Side-chain recognition between a minibinder and a ribosomal-protein-alanine N-acetyltransferase

The target was a ribosomal-protein-alanine N-acetyltransferase from an Acetobacteraceae bacterium.

Target sequence: MILKSEVEKEKRIMRPICMAHVPLLALIDEKCFASDLCWSADLFRSVLETGGWGEFLMLAEMPIGFYLCRSVAGETEILTLGILPEFQGKGLGKYLMESLFKGAKSYKAEEIFLEVEESNFAARRLYQNSGFKILGRRADYYGKGRDAFVMGFRPVWPE

Starting binder, a 65-residue helical protein: MDLEAVIAAFSADLKPSQVELVREYVEALPDEKIKEAYREVRRELRKNDPDWERVKEIFKKYLGL

The predicted pose of the binder on its target:
């Protein structure tokens, strides 16, 4: 009866992603996204080699989610973000976003941007609850009839 | 600033031919112009209907062409 939920509450930490983690990252990504949206290991490697940064969300030494960003000229882009399906709906997205914002602060982000599929209501809600606003819409971005919203957030960092 | 990271960031969601042009432009930019060019190019690309000709005009502006 006891309980993934008790473990989840006790032992969540964020761990930086490095190049050695690319196979693990690709494995988690594959479990989070449909096959047409998954990144290849080569794409993950390329992003990390060109200045991408991110963290695993760890629960009891198990990686259960991740995010990957890029930061240039005071702008941070969330490139991908996923939580394993069995761990969704438990407040872990908020925890992950809080850590992402600490990283973006360290890069002195003035704005944070992302694209999200219009039909991905859970992700859109997470981002809206984190302070993101819809800035625009890209028709057919993910394929015919599959539009993206462009969302942005202008943080006010604590002193 | 890592030039390859900057080129990759400029090039998000672009076609391979567009990426090659971005590389050429970014490699030619004076270092002190790169950040402002980046912000202006990305602002254009985030519009509902981005205009690739406008993106090229932005690069030419920062190159003095």
């Amino acid at each position: 009866m006891i309980l993934k939920s008790e473990v989840e509450k006790e032992k969540r930490i964020m761990r930086p992603i490095c190049m050695a983690h690319v196979p693990l990252l690709a494995l988690i990504d594959e479990k989070c996204f449909a096959s047409d949206l998954c990144w290849s290991a080569d794409l993950f490697r390329s992003v990390l080699e060109t200045g991408g940064w991110g963290e695993f969300l760890m629960l009891a030494e198990m990686p259960i989610g991740f995010y990957l960003c890029r930061s240039v000229a005071g702008e941070t882009e969330i490139l991908t973000l996923g939580i394993l399906p069995e761990f969704q709906g438990k407040g872990l997205g908020k925890y992950l976003m809080e850590s992402l914002f600490k990283g973006a602060k360290s890069y002195k982000a003035e704005e944070i941007f992302l694209e999200v599929e219009e039909s991905n209501f859970a992700a859109r809600r997470l981002y809206q609850n984190s302070g993101f606003k819809i800035l625009g819409r890209r028709a057919d971005y993910y394929g015919k009839g599959r539009d993206a919203f462009v969302m942005g957030f202008r943080p006010v960092w604590p002193e | 600033m890592d030039l390859e990271a900057v080129i990759a960031a400029f090039s998000a969601d672009l076609k391979p031919s567009q990426v090659e042009l971005v590389r050429e432009y970014v490699e030619a930019l004076p270092d002190e112009k790169i950040k402002e060019a980046y912000r202006e190019v990305r602002r254009e690309l985030r519009k509902n209907d981005p205009d690739w000709e406008r993106v090229k005009e932005i690069f030419k502006k920062y190159l003095g062409l």

The target's site ran from helical Thr50 across strands and adjoining loops. It included the segment from Arg70 to Ala73, several glutamates (75, 77, 110, 111 and 115), Phe113, and the basic pair Arg137 and Arg138. All structures and binding effects described here were computed, and none was measured. Each variant carried swaps in the binder and was compared with the parent sequence, the best design up to that point.

1. Modelling Tyr38 to His suggested poorer binding. The tyrosine, in the binder's third helix, had rested against the target's Val72 and Glu75, whereas the variant found no reliable placement. The smaller, more polar ring probably covered the valine less well.

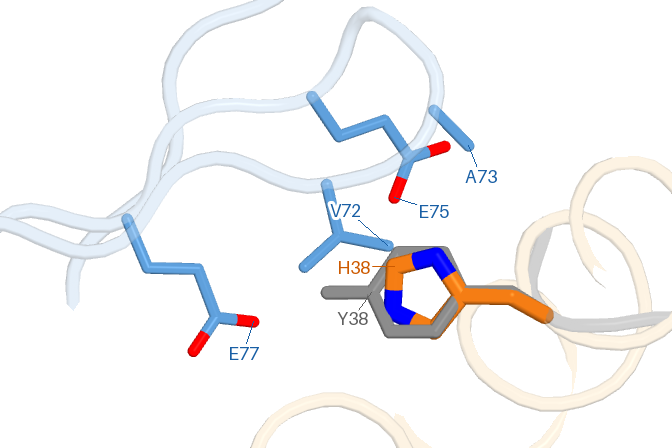
Tyr38 to His, laid onto the parent's pose near target Val72, Ala73, Glu75 and Glu77, with the old side chain gray, the new one orange and target residues blue. Each close-up shows one of several predicted models, with close polar atoms joined by dashes; only those that persist from model to model count as bonds in the text.

2. Glu4 to Gln left predicted binding about the same. Both side chains, in the first helix, only grazed the target's Thr50, so the charge seemed to matter little. The parent was kept.

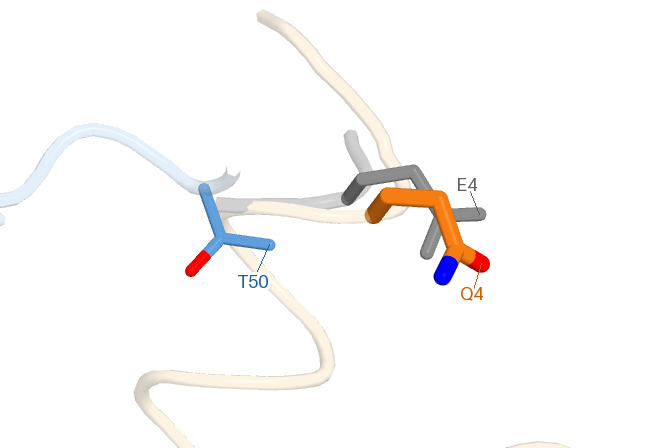
Glu4 to Gln beside target Thr50.

3. For Ala8 to Gln, the computed outlook was roughly neutral. This first-helix alanine had brushed the target's Thr50 and Arg70. Glutamine settled against Thr50, but the closer contact brought no evident benefit and was not adopted.

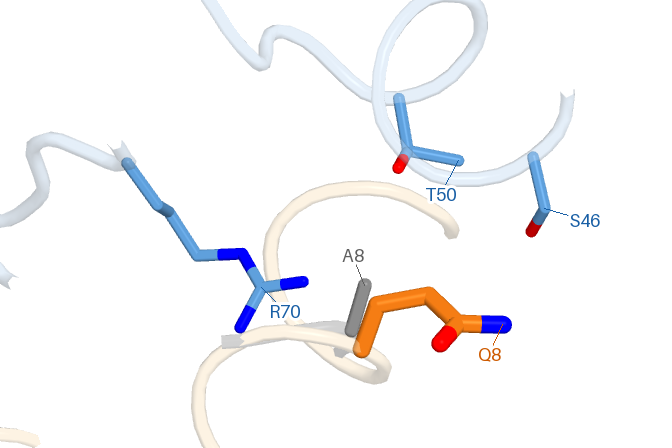
Ala8 to Gln near target Ser46, Thr50 and Arg70.

4. Judged against the parent sequence, the Asn48 to Asp variant had a firmer predicted hold. Both loop residues hydrogen-bonded to the backbone of the target's Arg137, and the added negative charge plausibly suited that arginine and neighbouring Arg138. Elsewhere, binder Arg39 gained contact with target Glu75, and binder Ala5 eased off Thr50. Binder Asp13 lost a hydrogen bond to target Tyr141 but escaped the like charge of Glu115. This variant became the parent.

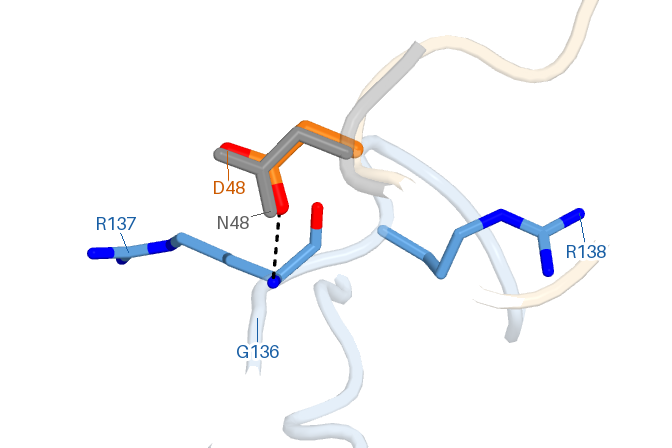
Asn48 to Asp near target Gly136, Arg137 and Arg138.

5. With Ala5 to Tyr, the predicted change in binding was a large decrease. The alanine, in the first helix, had lightly touched the target's Thr50, Arg70 and Val72. No dependable complex emerged with tyrosine, whose ring may have been too bulky for that space.

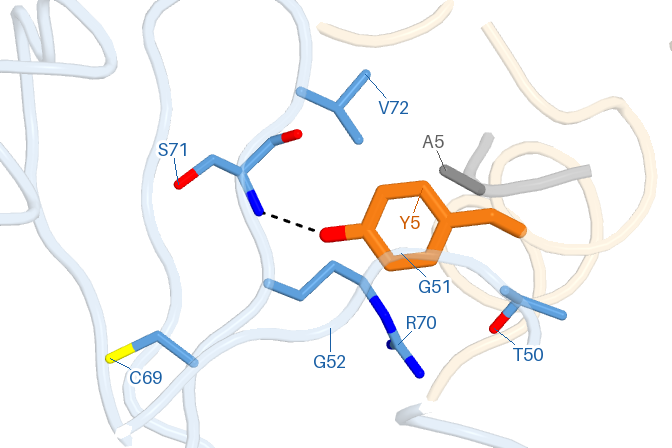
Ala5 to Tyr among target Thr50, Gly51, Arg70, Ser71 and Val72.

6. Calculations on Lys47 to Leu pointed to poorer binding. Either loop residue barely reached the target's Arg138, but the variant lost the hydrogen bond between that arginine and the backbone of binder Leu45. The swap may have disturbed the end of the third helix.

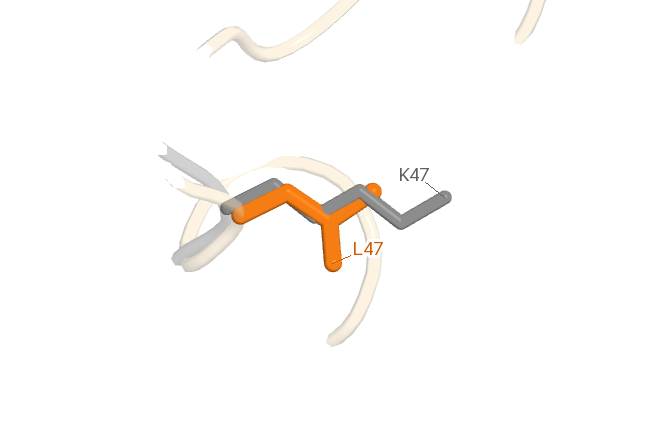
Lys47 to Leu, with no target residue close enough to be drawn.

7. Ala5 to Asn made predicted binding weaker. Asparagine lay against the target's Thr50 and Gly51, where alanine had made only glancing contact, and binder Ala9 closed on target Arg70 and Val72. However, binder Asp13 again approached target Glu115, and binder Arg39 lost its packing on Glu75. Those shifts may have outweighed the gains.

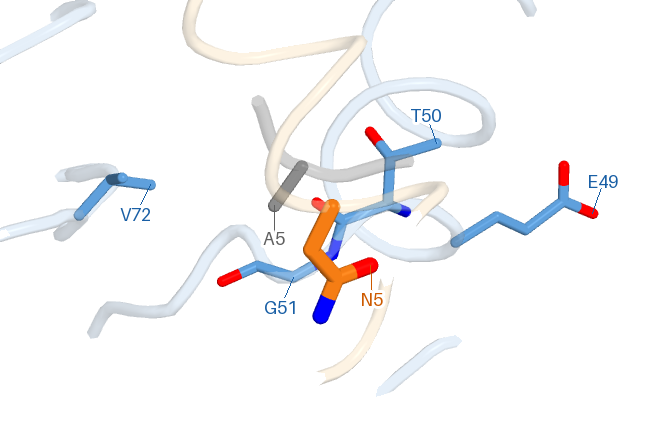
Ala5 to Asn near target Glu49, Thr50, Gly51 and Val72.

8. The computed outlook for Lys56 to Gln was strongly negative. Neither residue, in the fourth helix, made lasting contact with the target, and the first helix actually gained packing on the target's Thr50, Arg70 and Val72. The contacts did not explain the result.

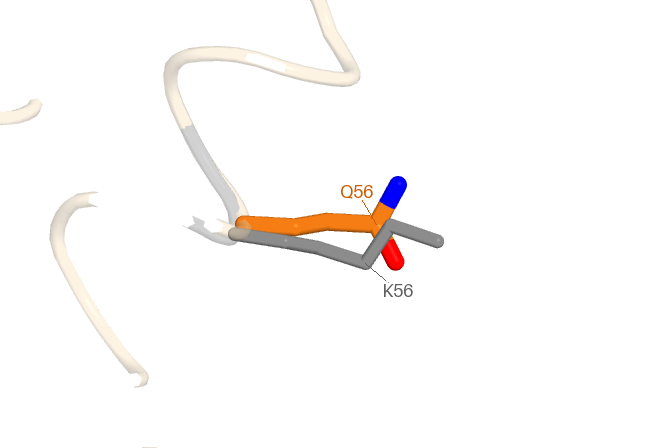
Lys56 to Gln, with no target residue within drawing range.

9. Relative to the parent sequence, the variant combining Glu4 to Asp, Ala5 to Asn and Asp49 to Lys had a far looser predicted hold. The old residues at 4 and 5 had only skimmed the target around Thr50, and the loop's Asp49 had no regular partner. The variant had no trustworthy bound arrangement, and no single swap could be blamed.

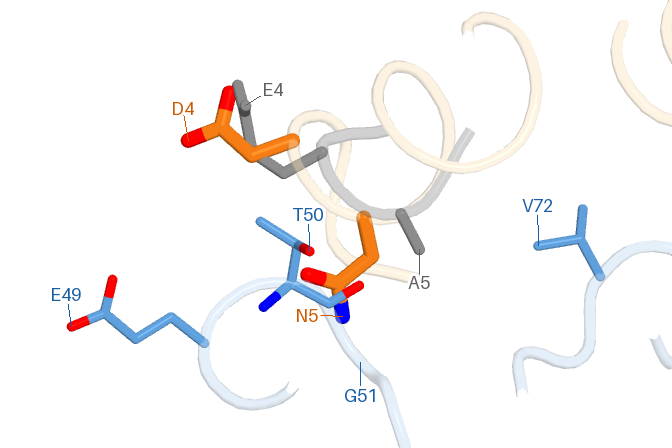
Glu4 to Asp and Ala5 to Asn near target Glu49, Thr50, Gly51 and Val72.

10. Arg54 to Thr registered a decrease in predicted binding. This fourth-helix position stayed clear of the target with either residue. Binder Ala9 gained packing and Asp13 regained its bond to target Tyr141, while binder Arg39 slipped from target Glu75. Any effect was presumably indirect.

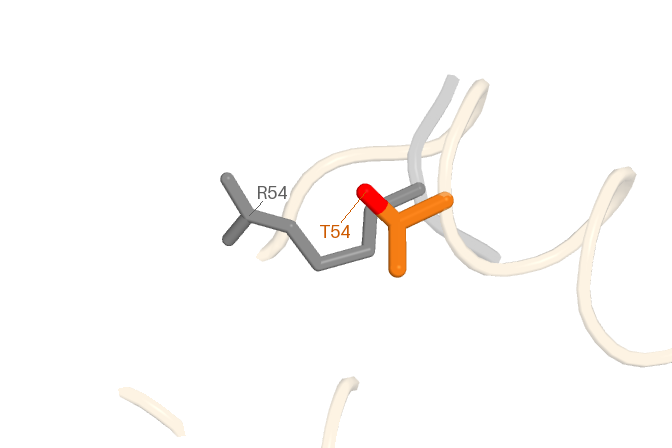
Arg54 to Thr, with no target residue near enough to show.

11. Modelling Arg42 to Lys suggested better binding. Both residues formed a salt bridge from the third helix to the target's Glu77. Lysine's compact charged tip may have fitted more easily, although the unchanged contacts could not confirm this. The swap was carried forward.

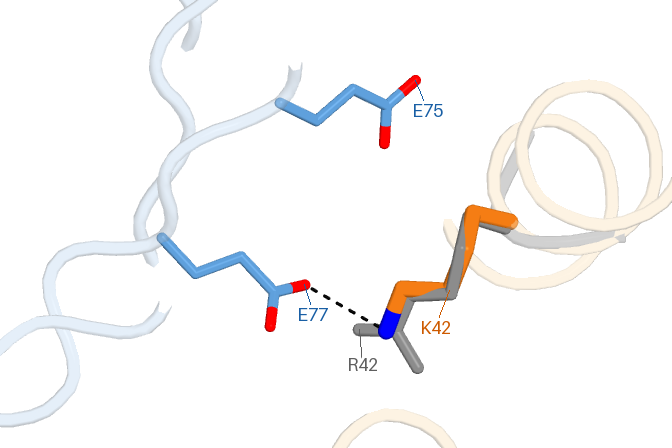
Arg42 to Lys facing target Glu75 and Glu77.

12. Arg39 to Gly made predicted binding much weaker. From the third helix, the arginine had hydrogen-bonded to the backbone of the target's Ala73, packed against Ala73 and Glu75, and formed salt bridges with Glu110 and Glu111. Glycine offered no side chain for these tasks and may also have loosened the helix. The variant could not be placed reliably.

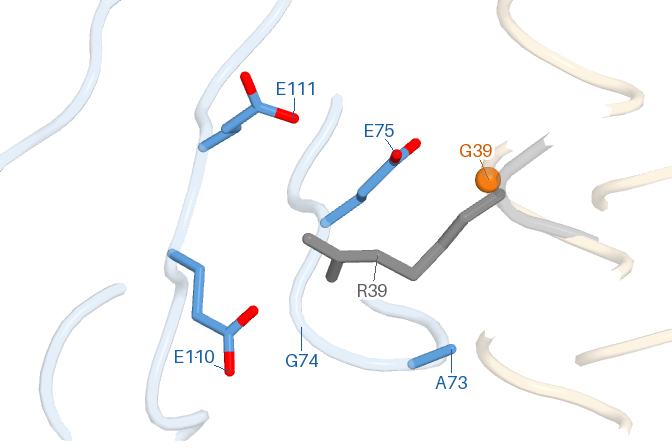
Arg39 to Gly near target Ala73, Gly74, Glu75, Glu110 and Glu111.

13. For Ala8 to Leu, the computed outlook was markedly unfavourable. Alanine sat against the target's Thr50 in this parent, while leucine gave no convincing complex. Since glutamine had been tolerated earlier, leucine's branched, nonpolar shape was a likelier cause than size alone.

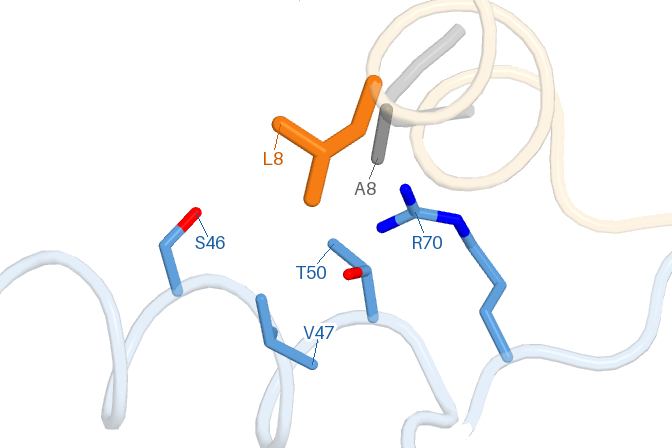
Ala8 to Leu near target Ser46, Val47, Thr50 and Arg70.

14. Against the parent sequence, the Tyr38 to Ser variant had a much looser predicted grip. Tyrosine had covered the target's Val72 and Ala73, and with serine the binder's position became uncertain. Together with the histidine result, this implied a need for a broad ring over that nonpolar patch.

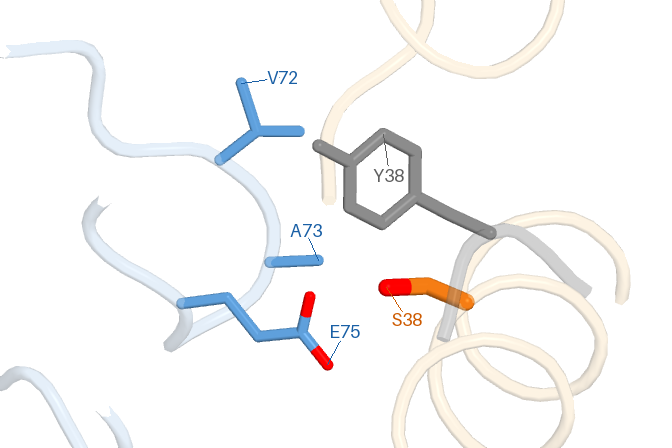
Tyr38 to Ser, laid onto the parent's pose near target Val72, Ala73 and Glu75.

15. Ala9 to Tyr, Arg46 to Tyr and Asp48 to Ile together brought a steep decrease in predicted binding, with no settled complex. Binder Ala9 had grazed the target's Arg70 and Glu77. Binder Arg46 had paired with Glu75 and Glu77 while leaning on Phe113 and Val150, and Asp48 had bonded to the Arg137 backbone. Lost charges and added bulk were both plausible causes, but could not be separated.

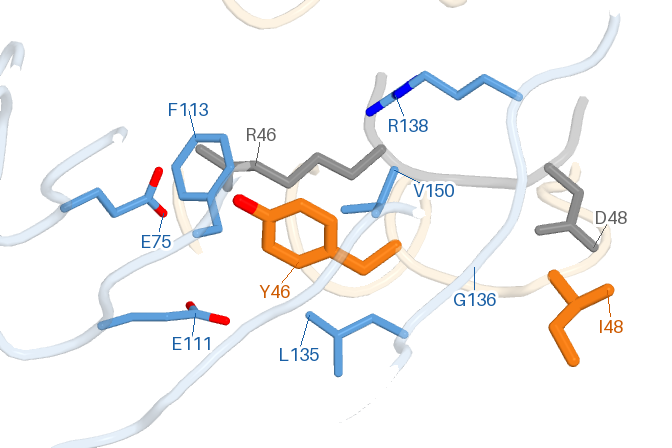
Arg46 to Tyr and Asp48 to Ile near target Glu75, Glu111, Phe113, Arg138 and Val150.

16. Calculations on Ala5 to Asn, Lys35 to Arg and Arg54 to Thr together indicated better binding. Asn5 rested more fully on the target's Thr50, and Thr54 remained outside the interface. In the third helix, Arg35 kept lysine's packing on target Ala73 and salt bridge to Glu110, and added a hydrogen bond to the Ala73 backbone. That bond was an attractive explanation, as the other swaps had each lowered predicted binding in an earlier parent, but Arg35 was never tested alone. All three were carried forward.

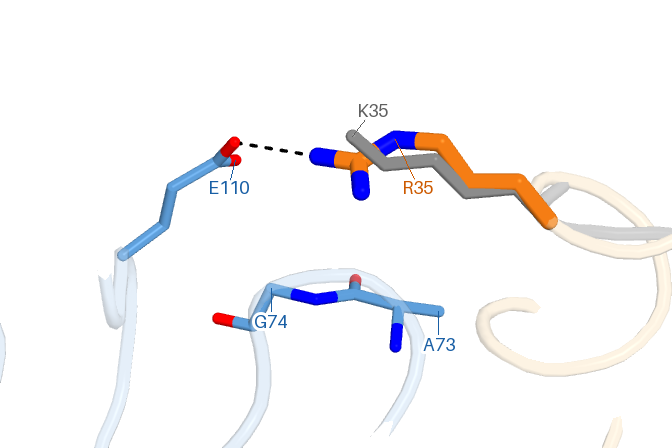
Lys35 to Arg near target Ala73, Gly74 and Glu110.

17. Ala9 to Gln, Tyr38 to Leu and Lys42 to Trp jointly made predicted binding far weaker. The old residues had, respectively, skimmed the target's Arg70, Val72 and Glu77, covered Val72 and Ala73, and paired with Glu77. No credible placement remained. Crowding, loss of the ring or loss of the salt bridge could each have contributed.

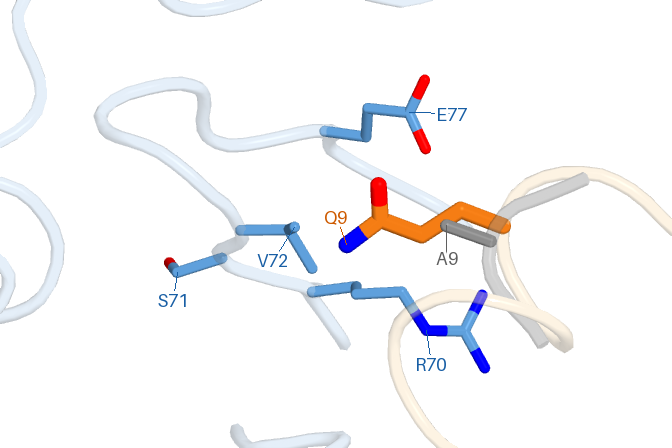
Ala9 to Gln, laid onto the parent's pose near target Arg70, Ser71, Val72 and Glu77.

18. The computed outlook for Ala9 to Asp was sharply negative. Alanine had lightly met the target's Arg70, Val72 and Glu77 from the first helix, but aspartate yielded no dependable complex. Despite the nearby arginine, a carboxylate probably fitted poorly so close to the valine and the like-charged glutamate.

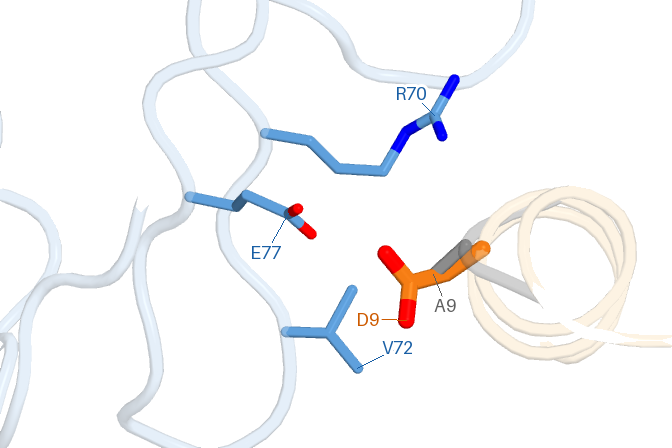
Ala9 to Asp near target Arg70, Val72 and Glu77.

19. Compared with the parent sequence, the Ala9 to Gly variant had a firmer predicted hold. Glycine still brushed the target's Arg70 and Glu77, but no longer Val72, against which binder Val6 now packed. Binder Asn5 left Thr50 to hydrogen-bond with target Arg70 and the Ser71 backbone, while binder Arg46 lost contact with Val150. Removing the methyl group apparently let the first helix settle against the strand. The swap was retained.

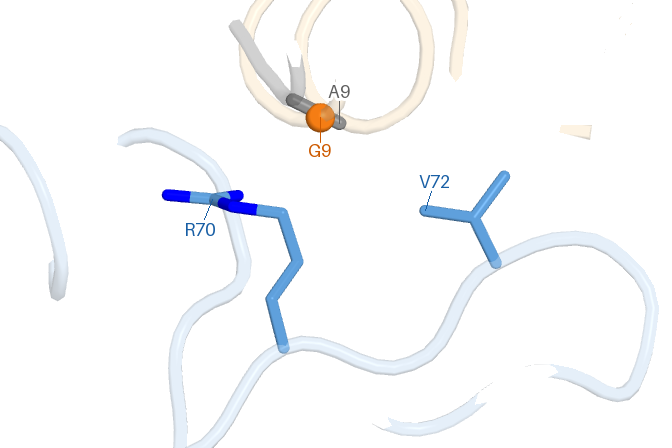
Ala9 to Gly beside target Arg70 and Val72.

This last variant was the best overall, with a confidently modelled interface and far better predicted binding than the start. It carried Asn5, Gly9, Arg35, Lys42, Asp48 and Thr54.

Final binder: MDLENVIAGFSADLKPSQVELVREYVEALPDEKIREAYREVKRELRKDDPDWETVKEIFKKYLGL

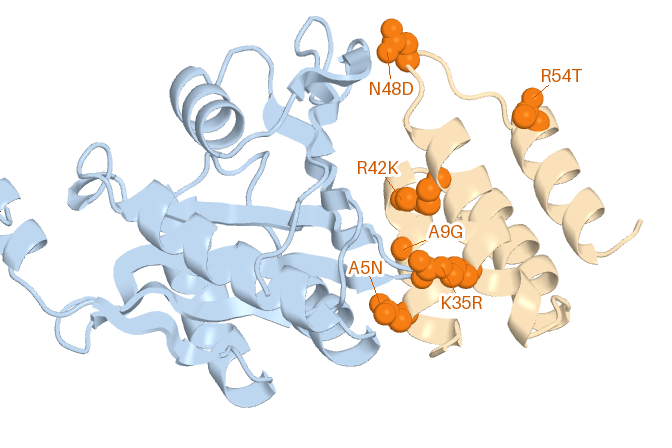
The whole final complex, with the target pale blue, the binder pale orange and side chains that differ from the start as orange spheres.

The predictions favoured a basic third helix facing the target's glutamates: arginines at 35 and 39 for Glu110 and the Ala73 backbone, lysine at 42 for Glu77, and arginine at 46 for Glu75 and Glu77. They also favoured tyrosine at 38 over the target's Val72 and Ala73, and aspartate at 48 beside its Arg137. In the first helix, the preferred arrangement had glycine at 9, valine at 6 against Val72, and alanine at 8 against Thr50, with asparagine at 5 useful only in context.

The predictions argued against tyrosine at 5, leucine at 8, aspartate at 9, smaller polar residues at 38 and removal of the side chain at 39. They also favoured keeping the binder's Lys47 and Lys56, although these made little or no contact with the target.